Client: The target is UPF0235 protein SAMN05421783_105144, from Chromatiaceae: MELTLRVKPRAPKDAFIGPDGDHYRVAIKAPPVEGKGNMALRKFIADAFGVAPSKVSVIGGEQSRYKRLRIQAPRSFPIPVKPRSQ

The starting antibody Fv, numbered sequentially along each chain: VH: QVQLVQSGAEVKKPGSSVKVSCKASGYTYKHSSAHWVRQAPGQGLEWIGYILLQTGGAEYNQKFKDKATITADESTNTAYMELSSLRSEDTAVYYCARPPYGLAYWGQGTLVTVSS VL: DIQMTQSPSTLSASVGDRVTITCSASSSIEYLHWYQQKPGKAPKLLIYTTDELKSGVPARFSGSGSGTEFTLTISSLQPDDFATYYCHQNQYTPWTFGQGTKVEVK

Predicted starting complex, target first:
Amino acid sequence: MELTLRVKPRAPKDAFIGPDGDHYRVAIKAPPVEGKGNMALRKFIADAFGVAPSKVSVIGGEQSRYKRLRIQAPRSFPIPVKPRSQ
Amino acid sequence: QVQLVQSGAEVKKPGSSVKVSCKASGYTYKHSSAHWVRQAPGQGLEWIGYILLQTGGAEYNQKFKDKATITADESTNTAYMELSSLRSEDTAVYYCARPPYGLAYWGQGTLVTVSS
Amino acid sequence: DIQMTQSPSTLSASVGDRVTITCSASSSIEYLHWYQQKPGKAPKLLIYTTDELKSGVPARFSGSGSGTEFTLTISSLQPDDFATYYCHQNQYTPWTFGQGTKVEVK
């Protein structure tokens, strides 16, 4: 499963916000400091989809607020997945 | 033990509106969505939309965007769906449902009958 | 929108029969869920993510498939299994269900 996300860093809490075009908006509490933002995002997504953090990888946009994530064997589907533009 | 309990059956006249509630108990997935699904008599299941209880963000199947309004109260773990401008073809059983594992938890359904 | 087409729409079977229901997606999906519904009751999740059996569901139920073609199999039909079955994709909006397959007594 792949997610296309728009990340809002430095938020008061981790939360799904809602759809935004081809992306889903997500708030992440962590600052946009190299590695910490992506780690916090992976942990949030893993918890929400019912998998270990190792099952969530950033596959695009590591240095961007516009990210693509891969989730292996999700056990929960808290939000609908948007089709990728291709 | 998770349980989703919906409000009771409604009989409505064309042109009116109805608000269905769905309260979850024992459900602890804070990041999760509450979904609404309809089933017209003798027909299959149609996804209407969902709401995120934590933020109030909602998304709709385009077919229902002018018919349904989904709201929630996070403090009571309750989702609501309002159907407006009711017509006879809106007669259906309306289910609420929640993850995980696809939609693992379903309410008992609410029959909305629209008749003159 | 991803169309989910089940086959057959109705299936007559006897206790002990092997039952196979297919679900075809109009474009490729990664995960598919199966539900059972009896008259007057809400759908009940049987299989999630194509082949994972929900806790408490009898082992005679199994799922398989990938891409656009998925199957639900009941290895030996029991009296409790006469019901309507739906496939469901929840990867792309709008979420869509198959039209249903009614399994009825022969």

Consultant: All the structures and binding outcomes we discuss are computed predictions rather than measurements.

Client: What does VH Y50->H do in the first round?

Consultant: It ranks worse than the starting design, our baseline. In CDR-H2, VH Y50 hydrogen-bonds to target Y24 and rests against both that ring and target P80. The shorter, more polar histidine may struggle to do both jobs, though the variant's pose is too uncertain to tell.

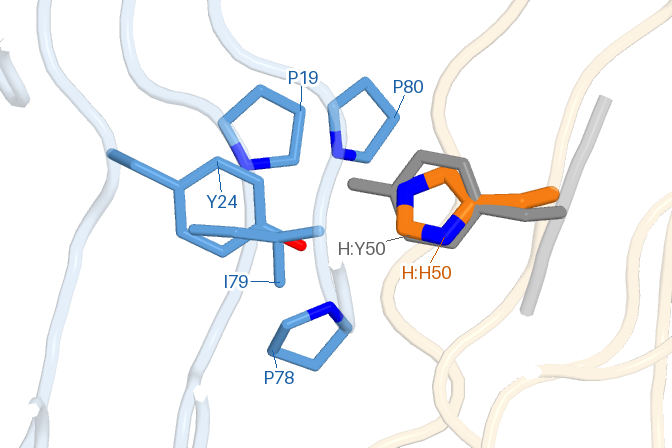
VH Y50->H near target Y24 and P80, with the old side chain gray, the new one orange and target residues blue. Each close-up shows one of several predicted models, with close polar atoms joined by dashes; a bond that most other predictions lack is treated as absent in the text.

Client: And VH Y50->N?

Consultant: That also ranks worse, with no reliable pose. Asparagine can hydrogen-bond, but it probably lacks the reach and broad face that tyrosine offers target Y24 and P80.

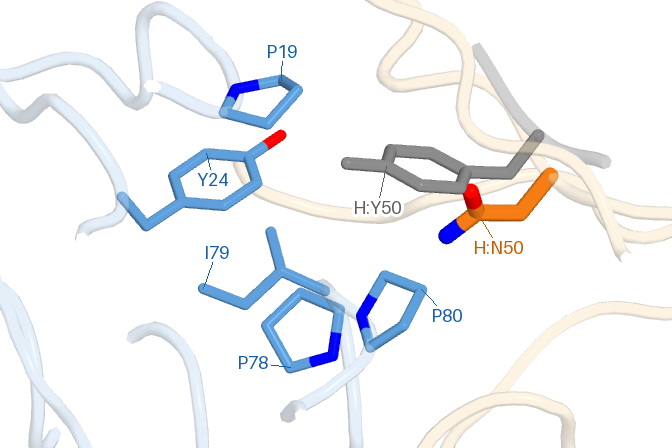
VH Y50->N beside target Y24, I79 and P80.

Client: What about VL T49->Y?

Consultant: The design ranks worse. This CDR-L2 threonine lies against target F77. Tyrosine might crowd that ring instead of stacking with it, but its placement is unresolved.

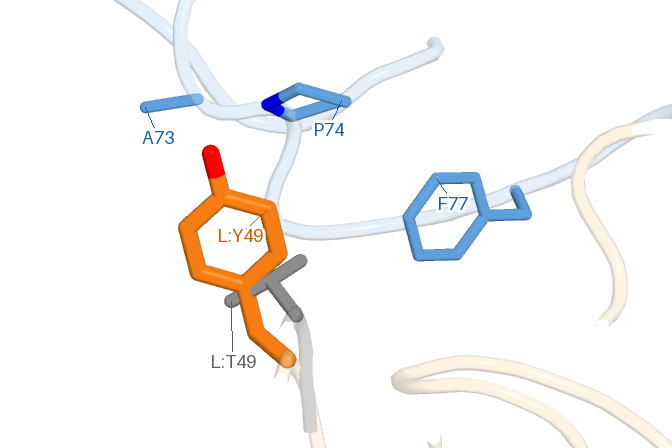
VL T49->Y with target A73, P74 and F77.

Client: How does VH Y50->F + VH G102->Y + VL N90->D fare?

Consultant: It ranks worse. Phenylalanine lacks the hydroxyl that bonds to target Y24. Around target F77, a CDR-H3 glycine that only grazes it becomes bulky, and a CDR-L3 asparagine touching it becomes charged. Any of these could hurt, and there is no dependable structure to consult.

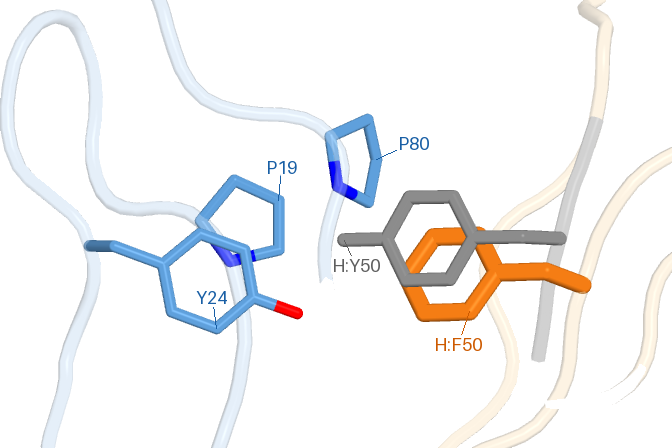
VH Y50->F near target P19, Y24 and P80.

Client: What happens with VH Q54->S?

Consultant: This one ranks worse, and the pose becomes uncertain. The CDR-H2 glutamine only brushes target K13, D14 and A15, so its contacts don't explain the drop.

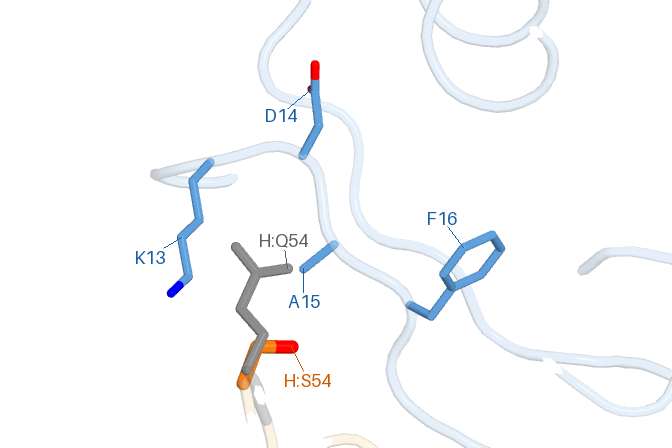
VH Q54->S alongside target K13, D14 and A15.

Client: And VH L52->S?

Consultant: It ranks worse, so the starting design remains the baseline. This CDR-H2 leucine nestles among target F16, Y24 and I79. No trustworthy pose emerges, but a small, polar serine would presumably leave that hydrophobic patch poorly covered.

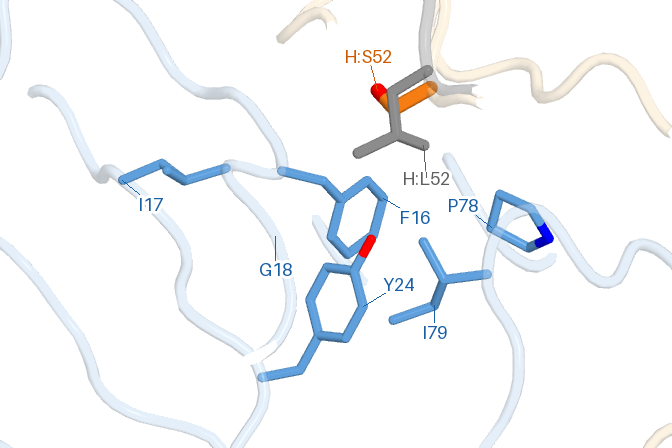
VH L52->S, laid onto the earlier design's pose, with target F16, Y24 and I79.

Client: What does VH L52->I + VL W95->L give?

Consultant: The pair ranks better and becomes the baseline. VH I52 keeps target F16 but loses Y24 and I79, while VL L95 in CDR-L3 touches target P80 as the tryptophan did. Elsewhere, VH T55 gains contact with target F16 and VL Y92 with target V81, but VH Y50 comes off the target Y24 ring and VH E59 loses its salt bridge to target K82. Smaller or reshaped hydrophobic side chains may let the loops settle differently, though neither mutation can be credited alone.

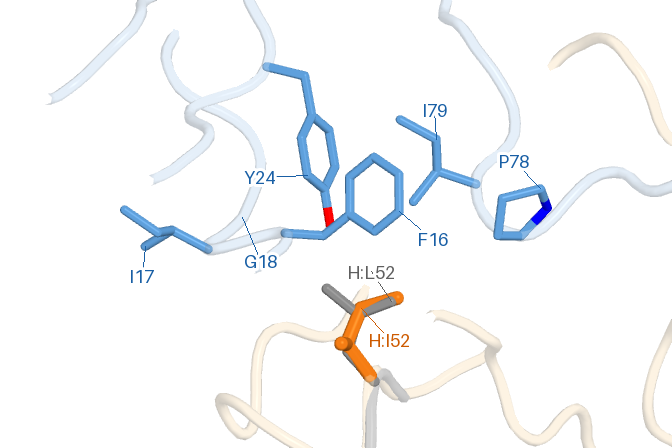
VH L52->I with target F16, Y24 and I79.

Client: How about VL T49->N + VL T93->L?

Consultant: That ranks far worse and cannot be placed with confidence. VL T49 was touching target F77, while VL T93 in CDR-L3 lay on target P80 and made a backbone hydrogen bond with target V81. Leucine could in principle keep that bond, but either replacement might disturb the fit.

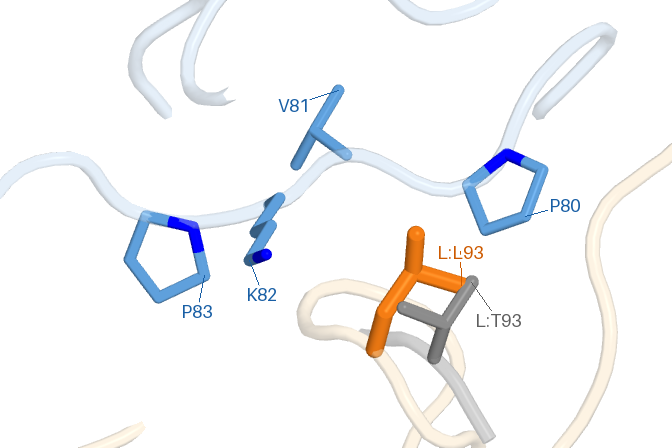
VL T93->L beside target P80, V81 and K82.

Client: What comes of VH Y50->W + VH I52->K + VH Y101->V?

Consultant: A design that ranks far worse, with an unresolved pose. The mutations enlarge the ring next to target P80, put a charge by hydrophobic target F16, and remove a CDR-H3 ring that leaned on target R75. Valine's preference for extended backbones might also strain that position's backbone bond to target R75.

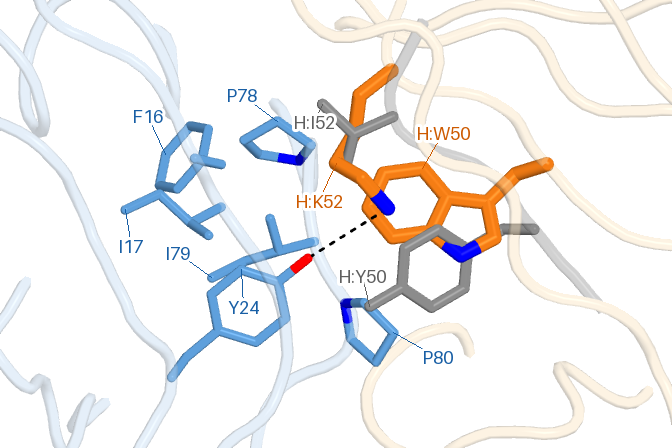
VH Y50->W + VH I52->K near target F16, Y24 and P80.

Client: And VL Y31->V?

Consultant: It ranks far better and is carried forward as the baseline. The CDR-L1 tyrosine touched target P74 and F77, and valine keeps only F77. Across the interface, VH K30 gains a salt bridge to target D47, VH H31 reaches target P78, and VH I52 meets target Y24. Meanwhile VH S33 loses its hydrogen bond to the target P78 backbone, and VH T55 lets go of target F16. My inference is that a compact side chain lets the whole Fv seat more favorably.

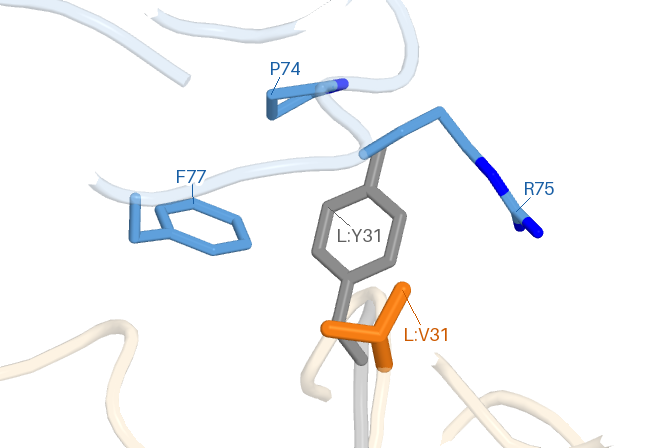
VL Y31->V with target P74, R75 and F77, the old binder laid onto the new pose.

Client: Where does VH Y50->I + VH I52->N + VH A58->V land?

Consultant: It ranks worse. VH I50 still touches target P80 but cannot make the hydrogen bond to target Y24 that tyrosine has in this baseline. VH N52 trades hydrophobic contact with target F16 and Y24 for a bond to the F16 backbone, which may be poor compensation. VH V58, like the alanine, only skims target P19.

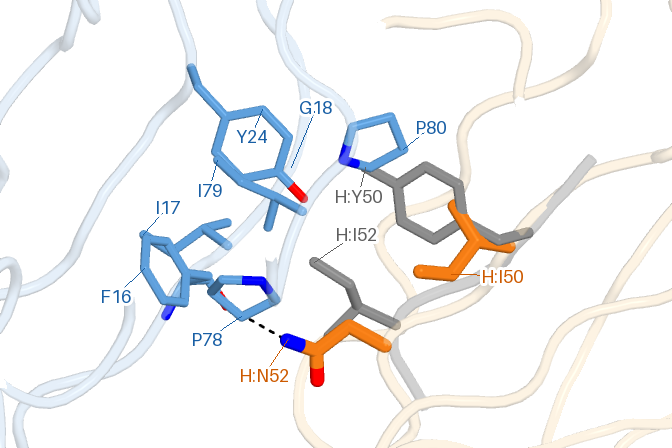
VH I52->N + VH Y50->I among target F16, Y24 and P80.

Client: What about VH H31->F?

Consultant: It ranks about the same, so the baseline stays. Both rings at this CDR-H1 position sit against target F16, F44, A48 and P78. That suggests shape matters more here than histidine's polar atoms.

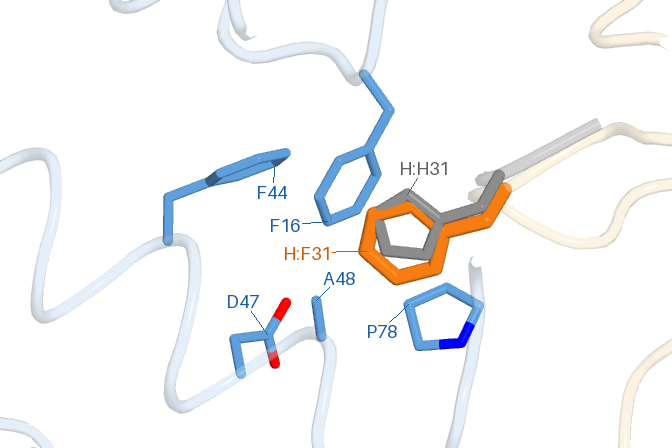
VH H31->F against target F16, F44, A48 and P78.

Client: How does VH K30->R + VH G57->F + VL D51->H do?

Consultant: It ranks far worse, despite new contacts. VH R30 keeps the salt bridge to target D47, adds one to D14 and touches F44. VH F57 covers target G18 and P19, whereas glycine only grazed I17 and G18. VL H51 loses the aspartate's faint contact with target R75, although VL E52 now pairs with that arginine. However, VH I52 leaves target F16 and Y24, and VL Q91 leaves target M1. Losing hydrophobic cover plausibly outweighs salt bridges that must compete with water.

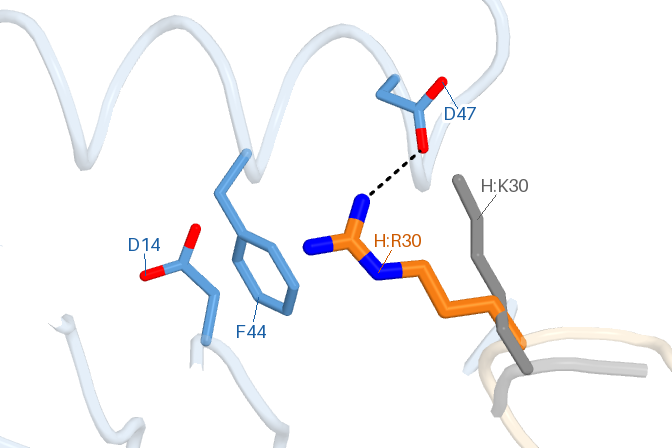
VH K30->R near target D14, F44 and D47.

Client: And VH H31->N + VH A58->P?

Consultant: Together they rank far worse. VH N31 abandons target F16, F44, A48 and P78 and merely brushes D14 and A15, and the VH K30 salt bridge to target D47 goes too. VH P58 stays as marginal to target P19 as alanine was. The missing ring is the likelier cause, though proline could also distort CDR-H2.

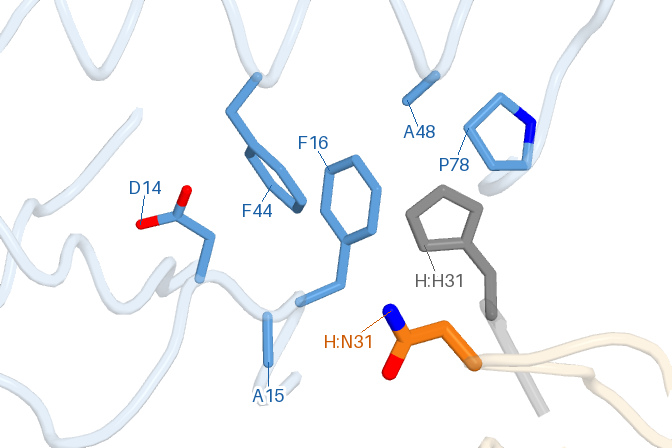
VH H31->N with target D14, A15, F16 and F44.

Client: What does VH A58->Y + VL T49->E + VL N90->D do?

Consultant: This combination ranks far worse. VL T49 now rests on target R75, so glutamate might seem a natural partner, but no credible pose supports that pairing. The other mutations add bulk near target P19 and charge near target F77 and P80, where contact was slight. The culprit is unclear.

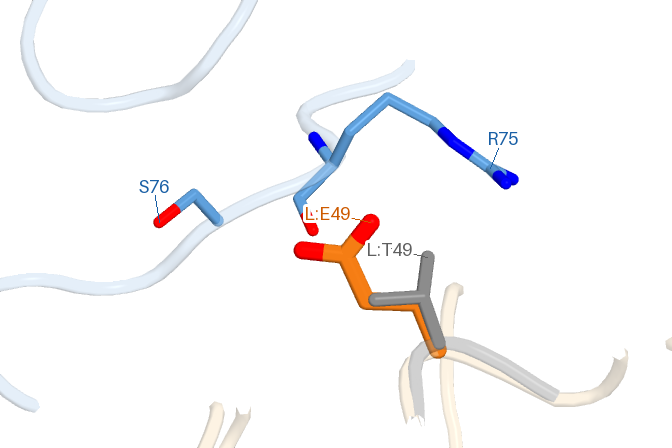
VL T49->E, laid onto the earlier design's pose, by target R75 and S76.

Client: What about VH Y29->W + VL N90->D + VL Y92->W?

Consultant: The result ranks worse. VH W29 and VL D90 turn glancing contacts into firmer ones with target P78 and F77 respectively, and VL W92 adds target K82 to the tyrosine's V81 and P83. VH H31 gains a hydrogen bond to target D47 but loses target P78. A carboxylate against a phenyl ring may be costly, yet the contacts alone don't account for the decline.

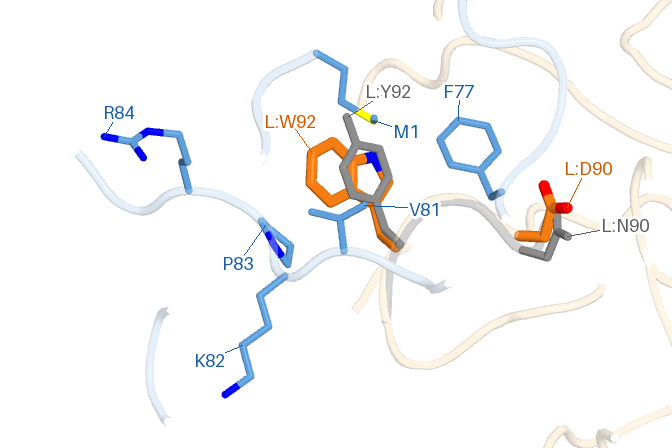
VL Y92->W + VL N90->D near target F77, V81, K82 and P83.

Client: And VL T93->W?

Consultant: It ranks about level and is not kept. Like threonine, tryptophan touches target P80 and K82 and holds the backbone bond to target V81. VH E59 regains its salt bridge to target K82, with no evident benefit. Since bulk is tolerated here, VL T49->N looks more suspect in the earlier round with VL T93->L, though leucine is not cleared.

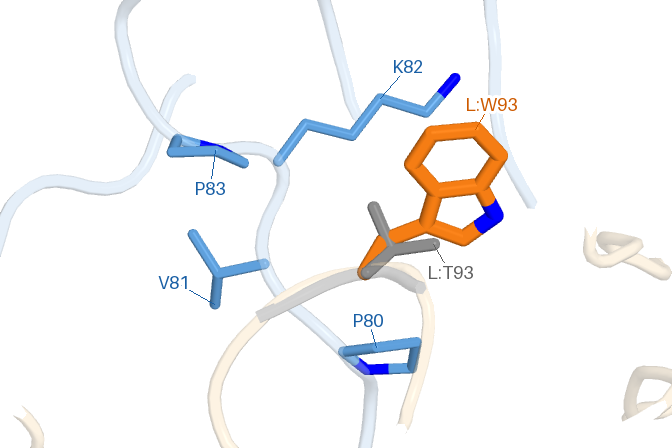
VL T93->W beside target P80, V81 and K82.

Client: How does VH S33->A + VH I52->L + VL L95->T fare?

Consultant: It ranks better and becomes the baseline. Neither serine nor alanine at VH 33 has a lasting target contact. The restored VH L52 touches target F16 and I17 instead of F16 and Y24, and VL T95 keeps target P80. VH Y50 gains target I79 and VL E30 gains target A73, while VL Y92 loses target V81. The fit may be subtly improved, but I can't say which mutation is responsible.

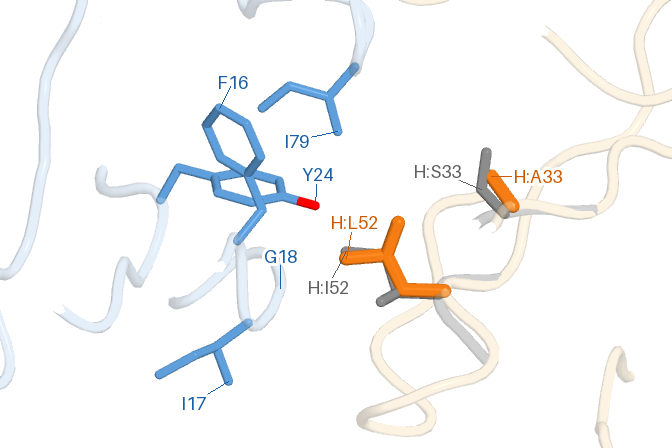
VH I52->L + VH S33->A with target F16, I17, Y24 and I79.

Client: Which design is best overall?

Consultant: That one. It ranks far better than the start and has a confidently predicted interface. Its net mutations are VH S33->A + VL Y31->V + VL W95->T.

Its sequence is: VH: QVQLVQSGAEVKKPGSSVKVSCKASGYTYKHSAAHWVRQAPGQGLEWIGYILLQTGGAEYNQKFKDKATITADESTNTAYMELSSLRSEDTAVYYCARPPYGLAYWGQGTLVTVSS VL: DIQMTQSPSTLSASVGDRVTITCSASSSIEVLHWYQQKPGKAPKLLIYTTDELKSGVPARFSGSGSGTEFTLTISSLQPDDFATYYCHQNQYTPTTFGQGTKVEVK

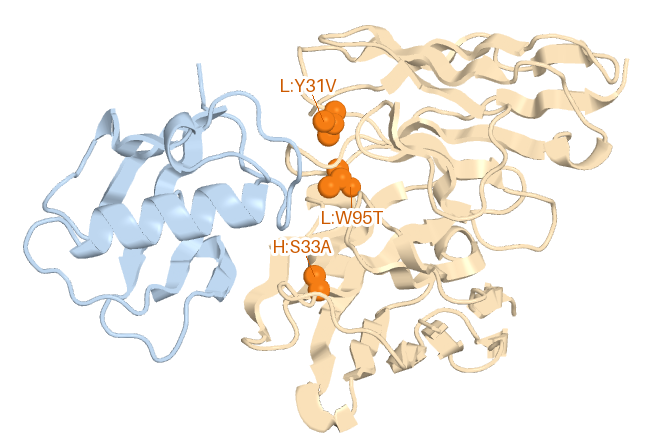
The whole final complex, with the target pale blue, the binder pale orange and side chains that differ from the start as orange spheres.

Client: So what does this target want from a binder?

Consultant: The predictions favor covering its hydrophobic surface with well-fitted side chains. On VH, that means a ring at 31, histidine or phenylalanine, against target F16, F44, A48 and P78. They also favor tyrosine at VH 50, bonding to target Y24 and lying on I79 and P80, and leucine or isoleucine at VH 52 over target F16. VH Q54, which hydrogen-bonds to target K13 in the final model, is preferred to serine.

On VL, they favor compact residues near target R75 and F77: valine at 31, the clearest single gain, and threonine at 49. VL Q91 and T93 hold target V81 through backbone hydrogen bonds, with room for tryptophan at VL 93. At VL 95, leucine or threonine suffices against target P80.

They disfavor replacing VH Y50 or VL T49 with the residues tried, and putting polar or charged side chains at VH 52. VH H31->N and VL N90->D are also suspect, though both appear only in combinations. Extra salt bridges and larger rings do not by themselves improve predicted binding, least of all when the hydrophobic contacts slip.